This handout is about a stress-responsive A/B barrel domain from Actinomycetes, and about a nanobody built to bind it. Both chains are numbered sequentially from their first residue, not by an antibody scheme.

Target sequence: MHHHVIVFRWKPEADPEAIRKLADGLRDLAASLPGVVSYACGTDLGMRTGNDDFGISAVFESADALQTYLDHPTHRGLVSTYASLLLADKHGLQFAEENS

Starting nanobody: QVQLQESGGGSVQPGGSLTLSCAASGYTSDILTMGWFRQAPGKENEGVAAIDVKKGLTTYADSVKGRFTISRDNAKDTVYLRMNSLKPEDTAIYYCASILYDNDNLVKFDYWGQGTQVTVSS

Predicted starting complex, target first:
Amino acid sequence: MHHHVIVFRWKPEADPEAIRKLADGLRDLAASLPGVVSYACGTDLGMRTGNDDFGISAVFESADALQTYLDHPTHRGLVSTYASLLLADKHGLQFAEENS
Amino acid sequence: QVQLQESGGGSVQPGGSLTLSCAASGYTSDILTMGWFRQAPGKENEGVAAIDVKKGLTTYADSVKGRFTISRDNAKDTVYLRMNSLKPEDTAIYYCASILYDNDNLVKFDYWGQGTQVTVSS
């Protein structure tokens, strides 16, 4: 199992509608692709001071499935078009489960 | 190896309109996204609008939403920023920028134009 974890912090001027469109577009893409075990994204719940604003937590069957998602033209277009104006910070990693 | 050239800047009174153009040349088939940024004196660079070249998806900074429109002419490799209801706070140097398909970061723009001045004052 391969995990994809991203956190975003938005700019103060970020348009909430653009955030929603980014999130909807990513969910729709993940739903259309093979090898996606789970895909979740959403706004931080506000349970702790200092958290970032938005998270993606996804699981893929294989490295190939994960790479297909990352390189998909729809994914690249959504990120480069929406996130490029919205983001103050982005952090992320991809990891394989032990004994996967 | 993309060159970007802005034009259409100038001076206008508050409430006026301007349309900026950004002509792309070179390896333009590799462009994924075009965007407009601006920098006012003493301020940090601010994203204004962006457009996905193939699908035409657009987004705007909250401060310009409803007043500015980004569009493109694929036949001419040109992106436009139509600016209506201009305010003094829109005064800035406006830059065109592009992200290419081989950009792994996807949020840092690869190429930038030289900028065009927009001044909104009485």
């Amino acid at each position: 199992m391969h995990h994809h974890v991203i956190v975003f912090r938005w700019k103060p001027e970020a348009d909430p509608e653009a955030i929603r469109k980014l999130a909807d577009g990513l969910r729709d893409l993940a739903a259309s692709l093979p090898g996606v075990v789970s895909y979740a994204c959403g706004t931080d719940l506000g349970m702790r001071t200092g958290n970032d604003d938005f998270g993606i937590s996804a699981v893929f069957e294989s490295a190939d499935a994960l790479q297909t998602y990352l390189d998909h033209p729809t994914h690249r277009g959504l990120v480069s078009t929406y996130a490029s104006l919205l983001l103050a910070d982005k952090h992320g990693l991809q990891f394989a489960e032990e004994n996967s | 190896q993309v060159q970007l050239q802005e034009s259409g800047g100038g001076s206008v009174q508050p409430g006026g309109s301007l349309t900026l153009s950004c002509a792309a040349s070179g390896y333009t088939s590799d462009i994924l996204t075009m965007g407009w940024f601006r920098q006012a004196p003493g301020k940090e660079n601010e994203g204004v609008a962006a457009i996905d070249v193939k699908k035409g998806l657009t987004t705007y900074a909250d401060s310009v939403k409803g007043r500015f429109t980004i569009s493109r002419d694929n036949a001419k490799d040109t992106v436009y920023l139509r600016m209506n209801s201009l305010k003094p706070e829109d005064t800035a140097i406006y830059y065109c920028a592009s992200i290419l398909y081989d950009n792994d970061n996807l949020v840092k723009f690869d190429y930038w134009g030289q900028g065009t001045q927009v001044t909104v004052s009485s």

The site is centred on a target helix, where R76, V79, S80, T81 and Y82 face the binder. Beside it lie S84, the greasy loop residue L85, and K90 on a strand. At one edge, the acidic residues D15 and E17 sit near the binder's K65, which forms salt bridges with both. The structures and the binding effects described here are all computer predictions; nothing was measured. Each design changes the parent, meaning the best design so far.

Q: The first design carries the mutations N105D and F109Y, both in CDR3. In the parent, N105 makes a backbone hydrogen bond to the target's K90, and F109 rests against S84. What happens?

A: It is predicted to bind better and becomes the parent. D105 keeps the backbone bond and adds a salt bridge with K90, while Y109 stays against S84 and gains a hydrogen bond to it. A likely reason is that each new side chain offers a polar partner the old one lacked.

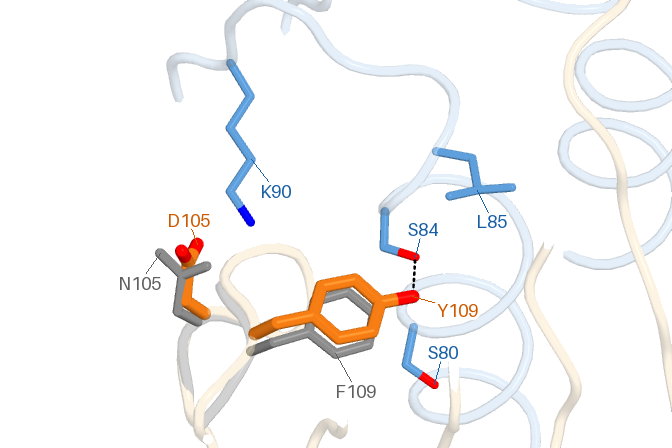
N105D and F109Y near the target's S84 and K90, with old side chains gray, new ones orange and target residues blue. These views use one predicted model apiece and draw its polar contacts as dashes; the text follows the consensus of the predictions, so the two can differ.

Q: Next come T33V in CDR1, and L106D and V107T in CDR3. T33 touches S80 and hydrogen-bonds to it, L106 lies against R76 and V79, and V107 against A83 and S84. Does the swap help?

A: Predicted binding is stronger, and this design is the new parent. V33 still touches S80 but loses the hydrogen bond. D106 forms a salt bridge with R76, and T107 sits against L87 and hydrogen-bonds to K90. The new polar contacts with two basic residues probably help, though the three mutations are not separated.

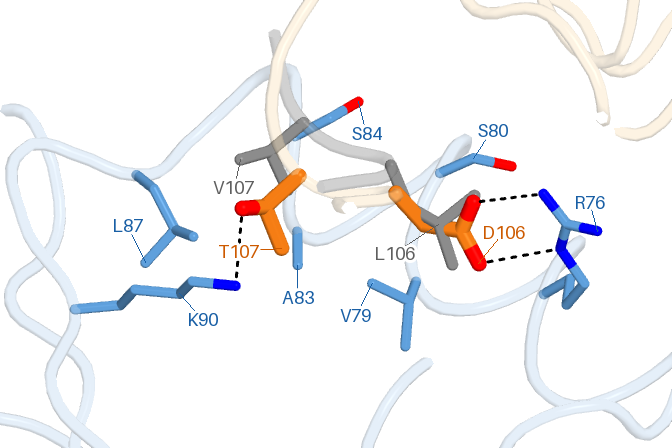
L106D and V107T beside the target's R76, V79, L87 and K90.

Q: What if L32 becomes isoleucine and T107 becomes proline? L32 contacts R76 and S80; T107 contacts L87 and hydrogen-bonds to K90.

A: This design ranks far worse, so the parent stays. I32 only grazes S80, and P107 shifts to V79. The salt bridge to K90 passes from D105 to D106. Proline's side chain cannot hydrogen-bond, which may be part of the loss.

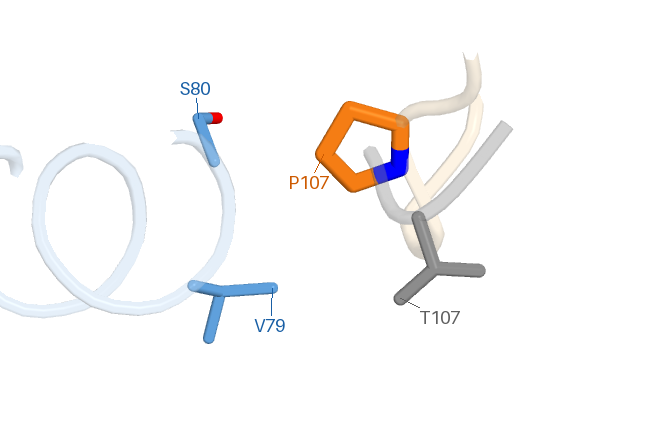
T107P near the target's V79 and S80, with the old binder laid onto the new pose.

Q: L32N, Y101S and D106L are tried together. L32 touches R76 and S80, Y101 contacts R76 and makes a backbone hydrogen bond to it, and D106 holds R76 by a salt bridge while touching V79 and S80. Better or worse?

A: Predicted binding is weaker; the parent is kept. N32 finds no steady contact, S101 keeps only the backbone bond, and L106 covers the same three residues without the salt bridge. Smaller or uncharged side chains seem to give R76 less to hold.

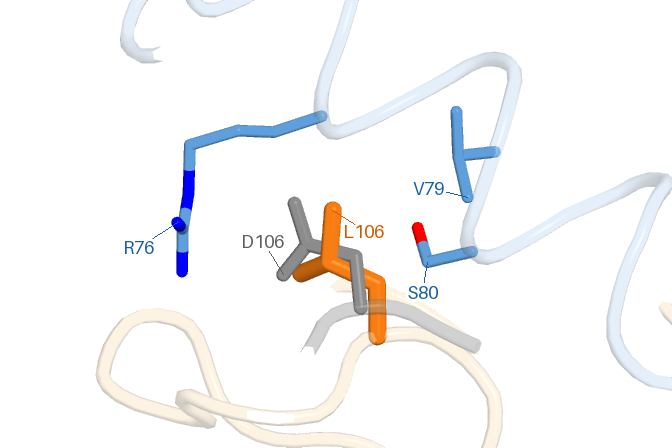
D106L against the target's R76, V79 and S80.

Q: Now four mutations: L32F, T59R, I99L and Y109S. L32 touches R76 and S80, T59 lies among T81, Y82 and L85, I99 meets S80, and Y109 contacts and hydrogen-bonds to S84. Can the site take them?

A: It is predicted to bind far worse, and the parent remains. The model finds no reliable placement, so the new contacts cannot be read. Arginine's bulk and charge may suit T59's place poorly, but no single mutation can be blamed.

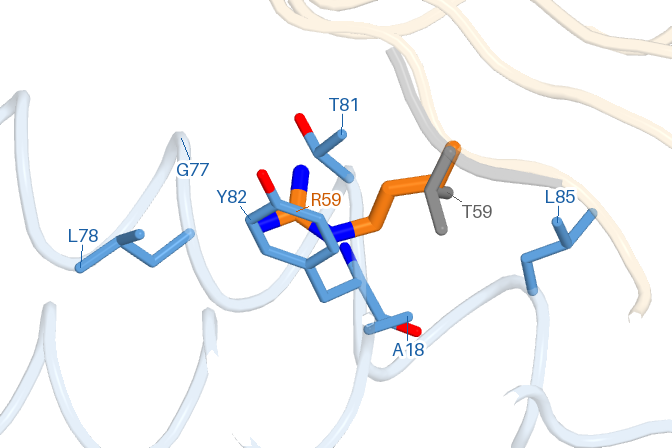
T59R near the target's T81, Y82 and L85, with the variant laid onto the earlier pose.

Q: How does the parent respond to D52K, T59L, D105S and D106Q? D52 makes slight contact with G77 and T81, T59 touches T81, Y82 and L85, and D105 and D106 form salt bridges with K90 and R76.

A: Predicted binding is much reduced, and the parent holds. Again no dependable pose emerges. Three acidic side chains disappear beside a site that presents R76 and K90, so lost charge attraction is a plausible cause.

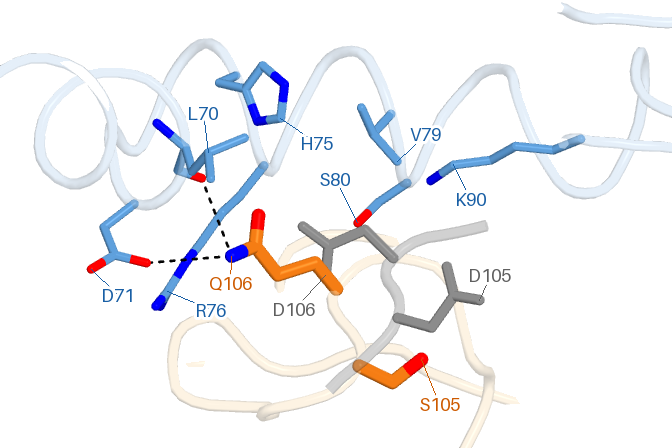
D105S and D106Q near the target's R76, V79, S80 and K90.

Q: L57F enlarges a CDR2 side chain that lies against T81 and Y82. Alongside it come Y101Q, replacing a contact and backbone bond to R76, and D105S, replacing the salt bridge to K90. Does the larger ring pay off?

A: This design ranks worse, and the parent is unchanged. F57 does reach further, adding G77 and L78. Q101 retains only its backbone bond, however, and S105 has no steady contact. The lost charge pairing with K90 may outweigh the extra aromatic surface.

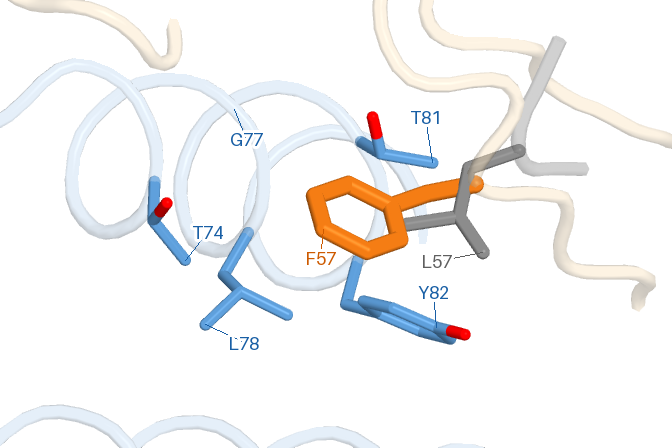
L57F over the target's G77, L78, T81 and Y82.

Q: N103S, D106L and T107V all fall in CDR3. N103 has only slight contact with R76, D106 bridges to R76 and touches V79 and S80, and T107 meets L87 and hydrogen-bonds to K90. What does the trio do?

A: Predicted binding is reduced; the parent stays. S103 makes a backbone bond to R76, L106 touches R76 and V79 with a backbone bond to S80, and V107 spreads over A83, S84 and L87. Greasy contact grows at V107, but valine cannot replace threonine's hydrogen bond, a possible reason for the drop.

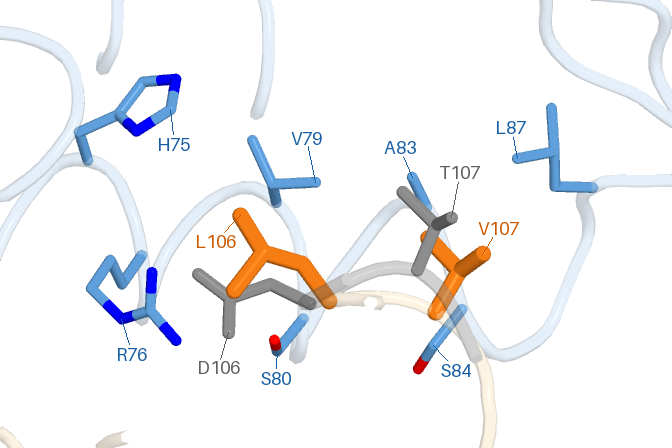
D106L and T107V near the target's R76, V79, S84 and L87.

Q: A50F, K55R, T58Y and Y101G come next. A50 sits against L85, K55 lightly meets T74, T58 lightly meets T81 and Y82, and Y101 contacts R76 and makes its backbone bond there. Is there room?

A: The design is predicted to bind far worse, leaving the parent in place. No trustworthy pose is found. Phenylalanine is much larger than alanine, so crowding near L85 is possible, but the four mutations cannot be told apart.

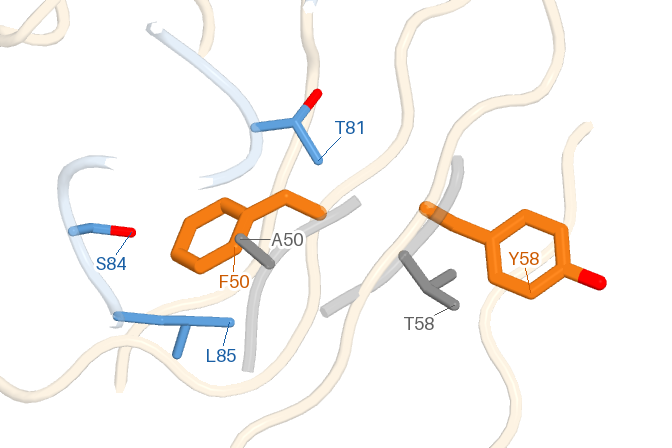
A50F and T58Y near the target's T81, S84 and L85.

Q: D106E keeps the negative charge on a longer side chain. It arrives with D52K, I99L and Y101F. The old residues bridge to R76 (D106), graze G77 and T81 (D52), touch S80 (I99), and contact R76 with a backbone bond (Y101). Is keeping the charge enough?

A: Not in this company: the design ranks far worse and the parent stands. Without a confident pose, the contacts do not explain why. Lysine at 52 does reverse a charge, which may matter.

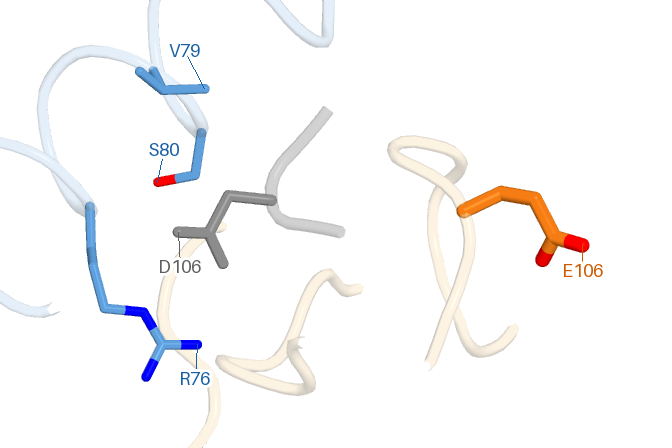
D106E near the target's R76, V79 and S80, with the variant laid onto the earlier pose.

Q: What follows from A50T, D52G and Y109K? A50 rests on L85, D52 has light contact with G77 and T81, and Y109 contacts and hydrogen-bonds to S84.

A: Predicted binding is far weaker, so the parent is retained. The pose is again unreliable. One possibility is that lysine, lacking tyrosine's ring, fills the space at S84 poorly.

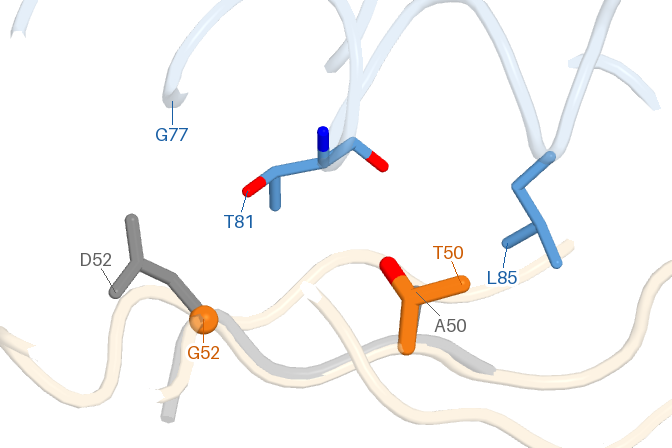
A50T and D52G near the target's G77, T81 and L85, with the variant laid onto the earlier pose.

Q: Two prolines are introduced, L57P and D104P. L57 lies against T81 and Y82; D104 has no steady target contact. Do they matter?

A: Predicted binding is essentially unchanged, and the parent is kept. P57 has only slight contact with T81 and Y82, P104 still has none, and Y109 loses its hydrogen bond to S84. Leucine's greasy contact at 57 seems to contribute little here.

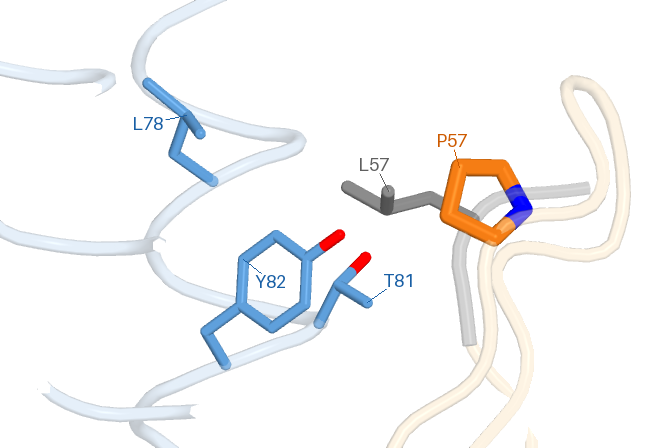
L57P near the target's L78, T81 and Y82.

Q: V33L, D52L, L57F and D106G are combined. V33 touches S80, D52 grazes G77 and T81, L57 lies on T81 and Y82, and D106 bridges to R76. Where does the binder settle?

A: In a different pose, and it is predicted to bind far worse; the parent remains. L33 now meets Y82, L52 meets L85, F57 lies on K11, E13 and A14, and G106 makes a backbone bond to Y82. Glycine has no side chain to hold R76, which may help explain the shift.

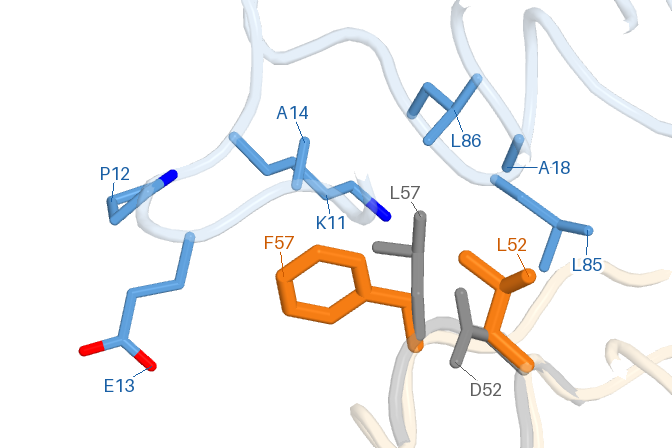
D52L and L57F near the target's K11, E13, A14 and L85, with the old binder laid onto the new pose.

Q: D105N and T107V change both residues that meet K90, D105 by a salt bridge and T107 by a hydrogen bond while touching L87. How much does this cost?

A: A great deal: predicted binding is far weaker, and the parent stays. N105 has no steady contact and V107 keeps only L87. Neither replacement carries a charge, so K90 probably loses its main attraction.

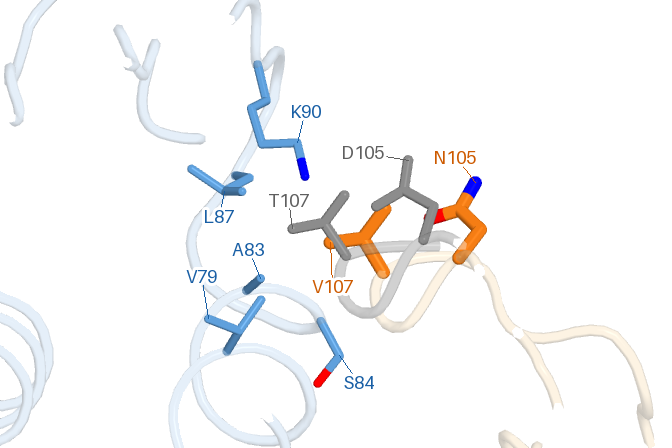
D105N and T107V near the target's L87 and K90.

Q: D105N returns with D106L, replacing the salt bridges to K90 and R76 together. D106 also touches V79 and S80. Can leucine's greasy contact compensate?

A: Not here; the design ranks worse and the parent is kept. N105 again lacks a steady contact, while L106 still covers R76, V79 and S80. Losing both charge pairings is the likely reason.

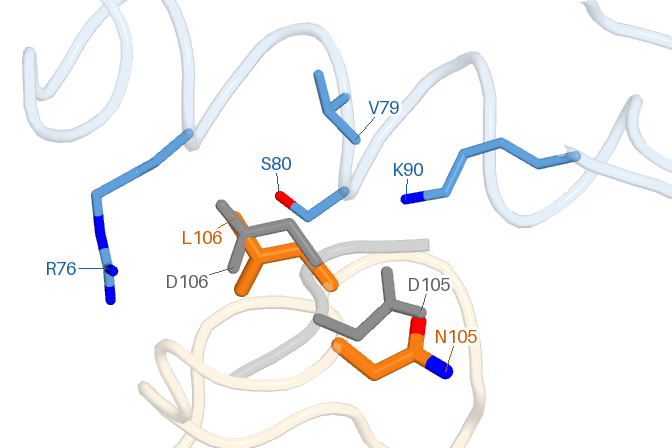
D105N and D106L near the target's R76, V79, S80 and K90.

Q: Finally in this series, L57P and D104P return with D52N and D106L. D52 and L57 touch the T81 region, D52 only lightly, D104 touches nothing steadily, and D106 bridges to R76 beside V79 and S80. What now?

A: Predicted binding is improved, and this design becomes the parent. N52 and P57 make slight contacts, P104 none, and L106 touches R76 and V79 with a backbone bond to S84. Several older contacts vanish, so the contacts do not explain the gain. The proline pair alone changed nothing, which leaves D52N, D106L or the combination.

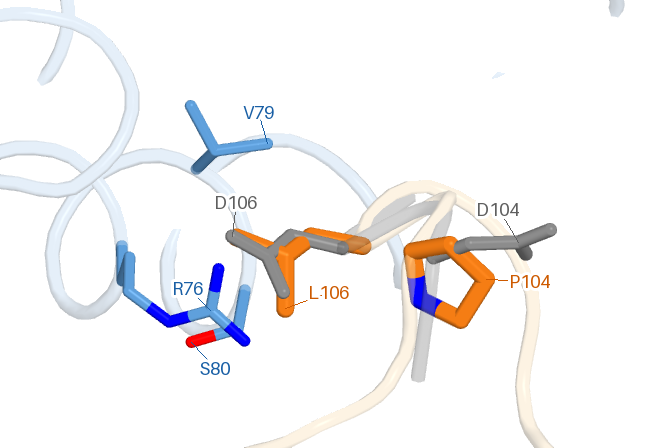
D104P and D106L near the target's R76, V79 and S80.

This last parent is the best design overall. It is predicted to bind far better than the starting nanobody, with moderate confidence in its modelled interface.

Final design: QVQLQESGGGSVQPGGSLTLSCAASGYTSDILVMGWFRQAPGKENEGVAAINVKKGPTTYADSVKGRFTISRDNAKDTVYLRMNSLKPEDTAIYYCASILYDNPDLTKYDYWGQGTQVTVSS

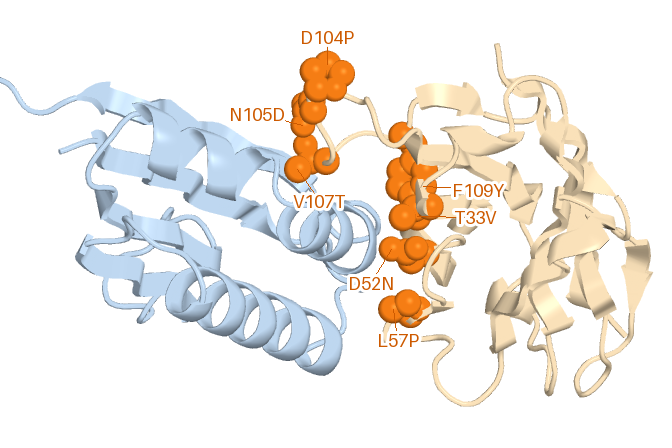
The whole final complex, target pale blue and binder pale orange, with side chains that differ from the start shown as orange spheres.

What does this target want from a binder? The predictions favor an acidic residue at 105 to pair with K90: every design with serine or asparagine there ranks worse, though always alongside other mutations. They favor threonine at 107, since proline and valine appear only in losing combinations. Tyrosine at 109 suits S84 better than serine or lysine seems to.

Position 106 depends on its surroundings. Aspartate bridges to R76, yet the best design has leucine, as the start did; glutamine, glutamate and glycine appear only in much weaker designs. Keep Y101 and I99, whose replacements all sit in losing designs, and keep 50 small against L85. Valine at 33 and threonine at 59 are also the safer choices. At 52, asparagine is accepted, while lysine, glycine and leucine accompany large losses. Proline at 57 is tolerated, and phenylalanine there has not helped. K65 is worth leaving alone for its salt bridges with D15 and E17, though no design tests it.

Above all, avoid stripping the charge that faces K90, and avoid crowding the CDR2 surface near L85. Most of these mutations were tried in groups, so each lesson is a lead to test singly.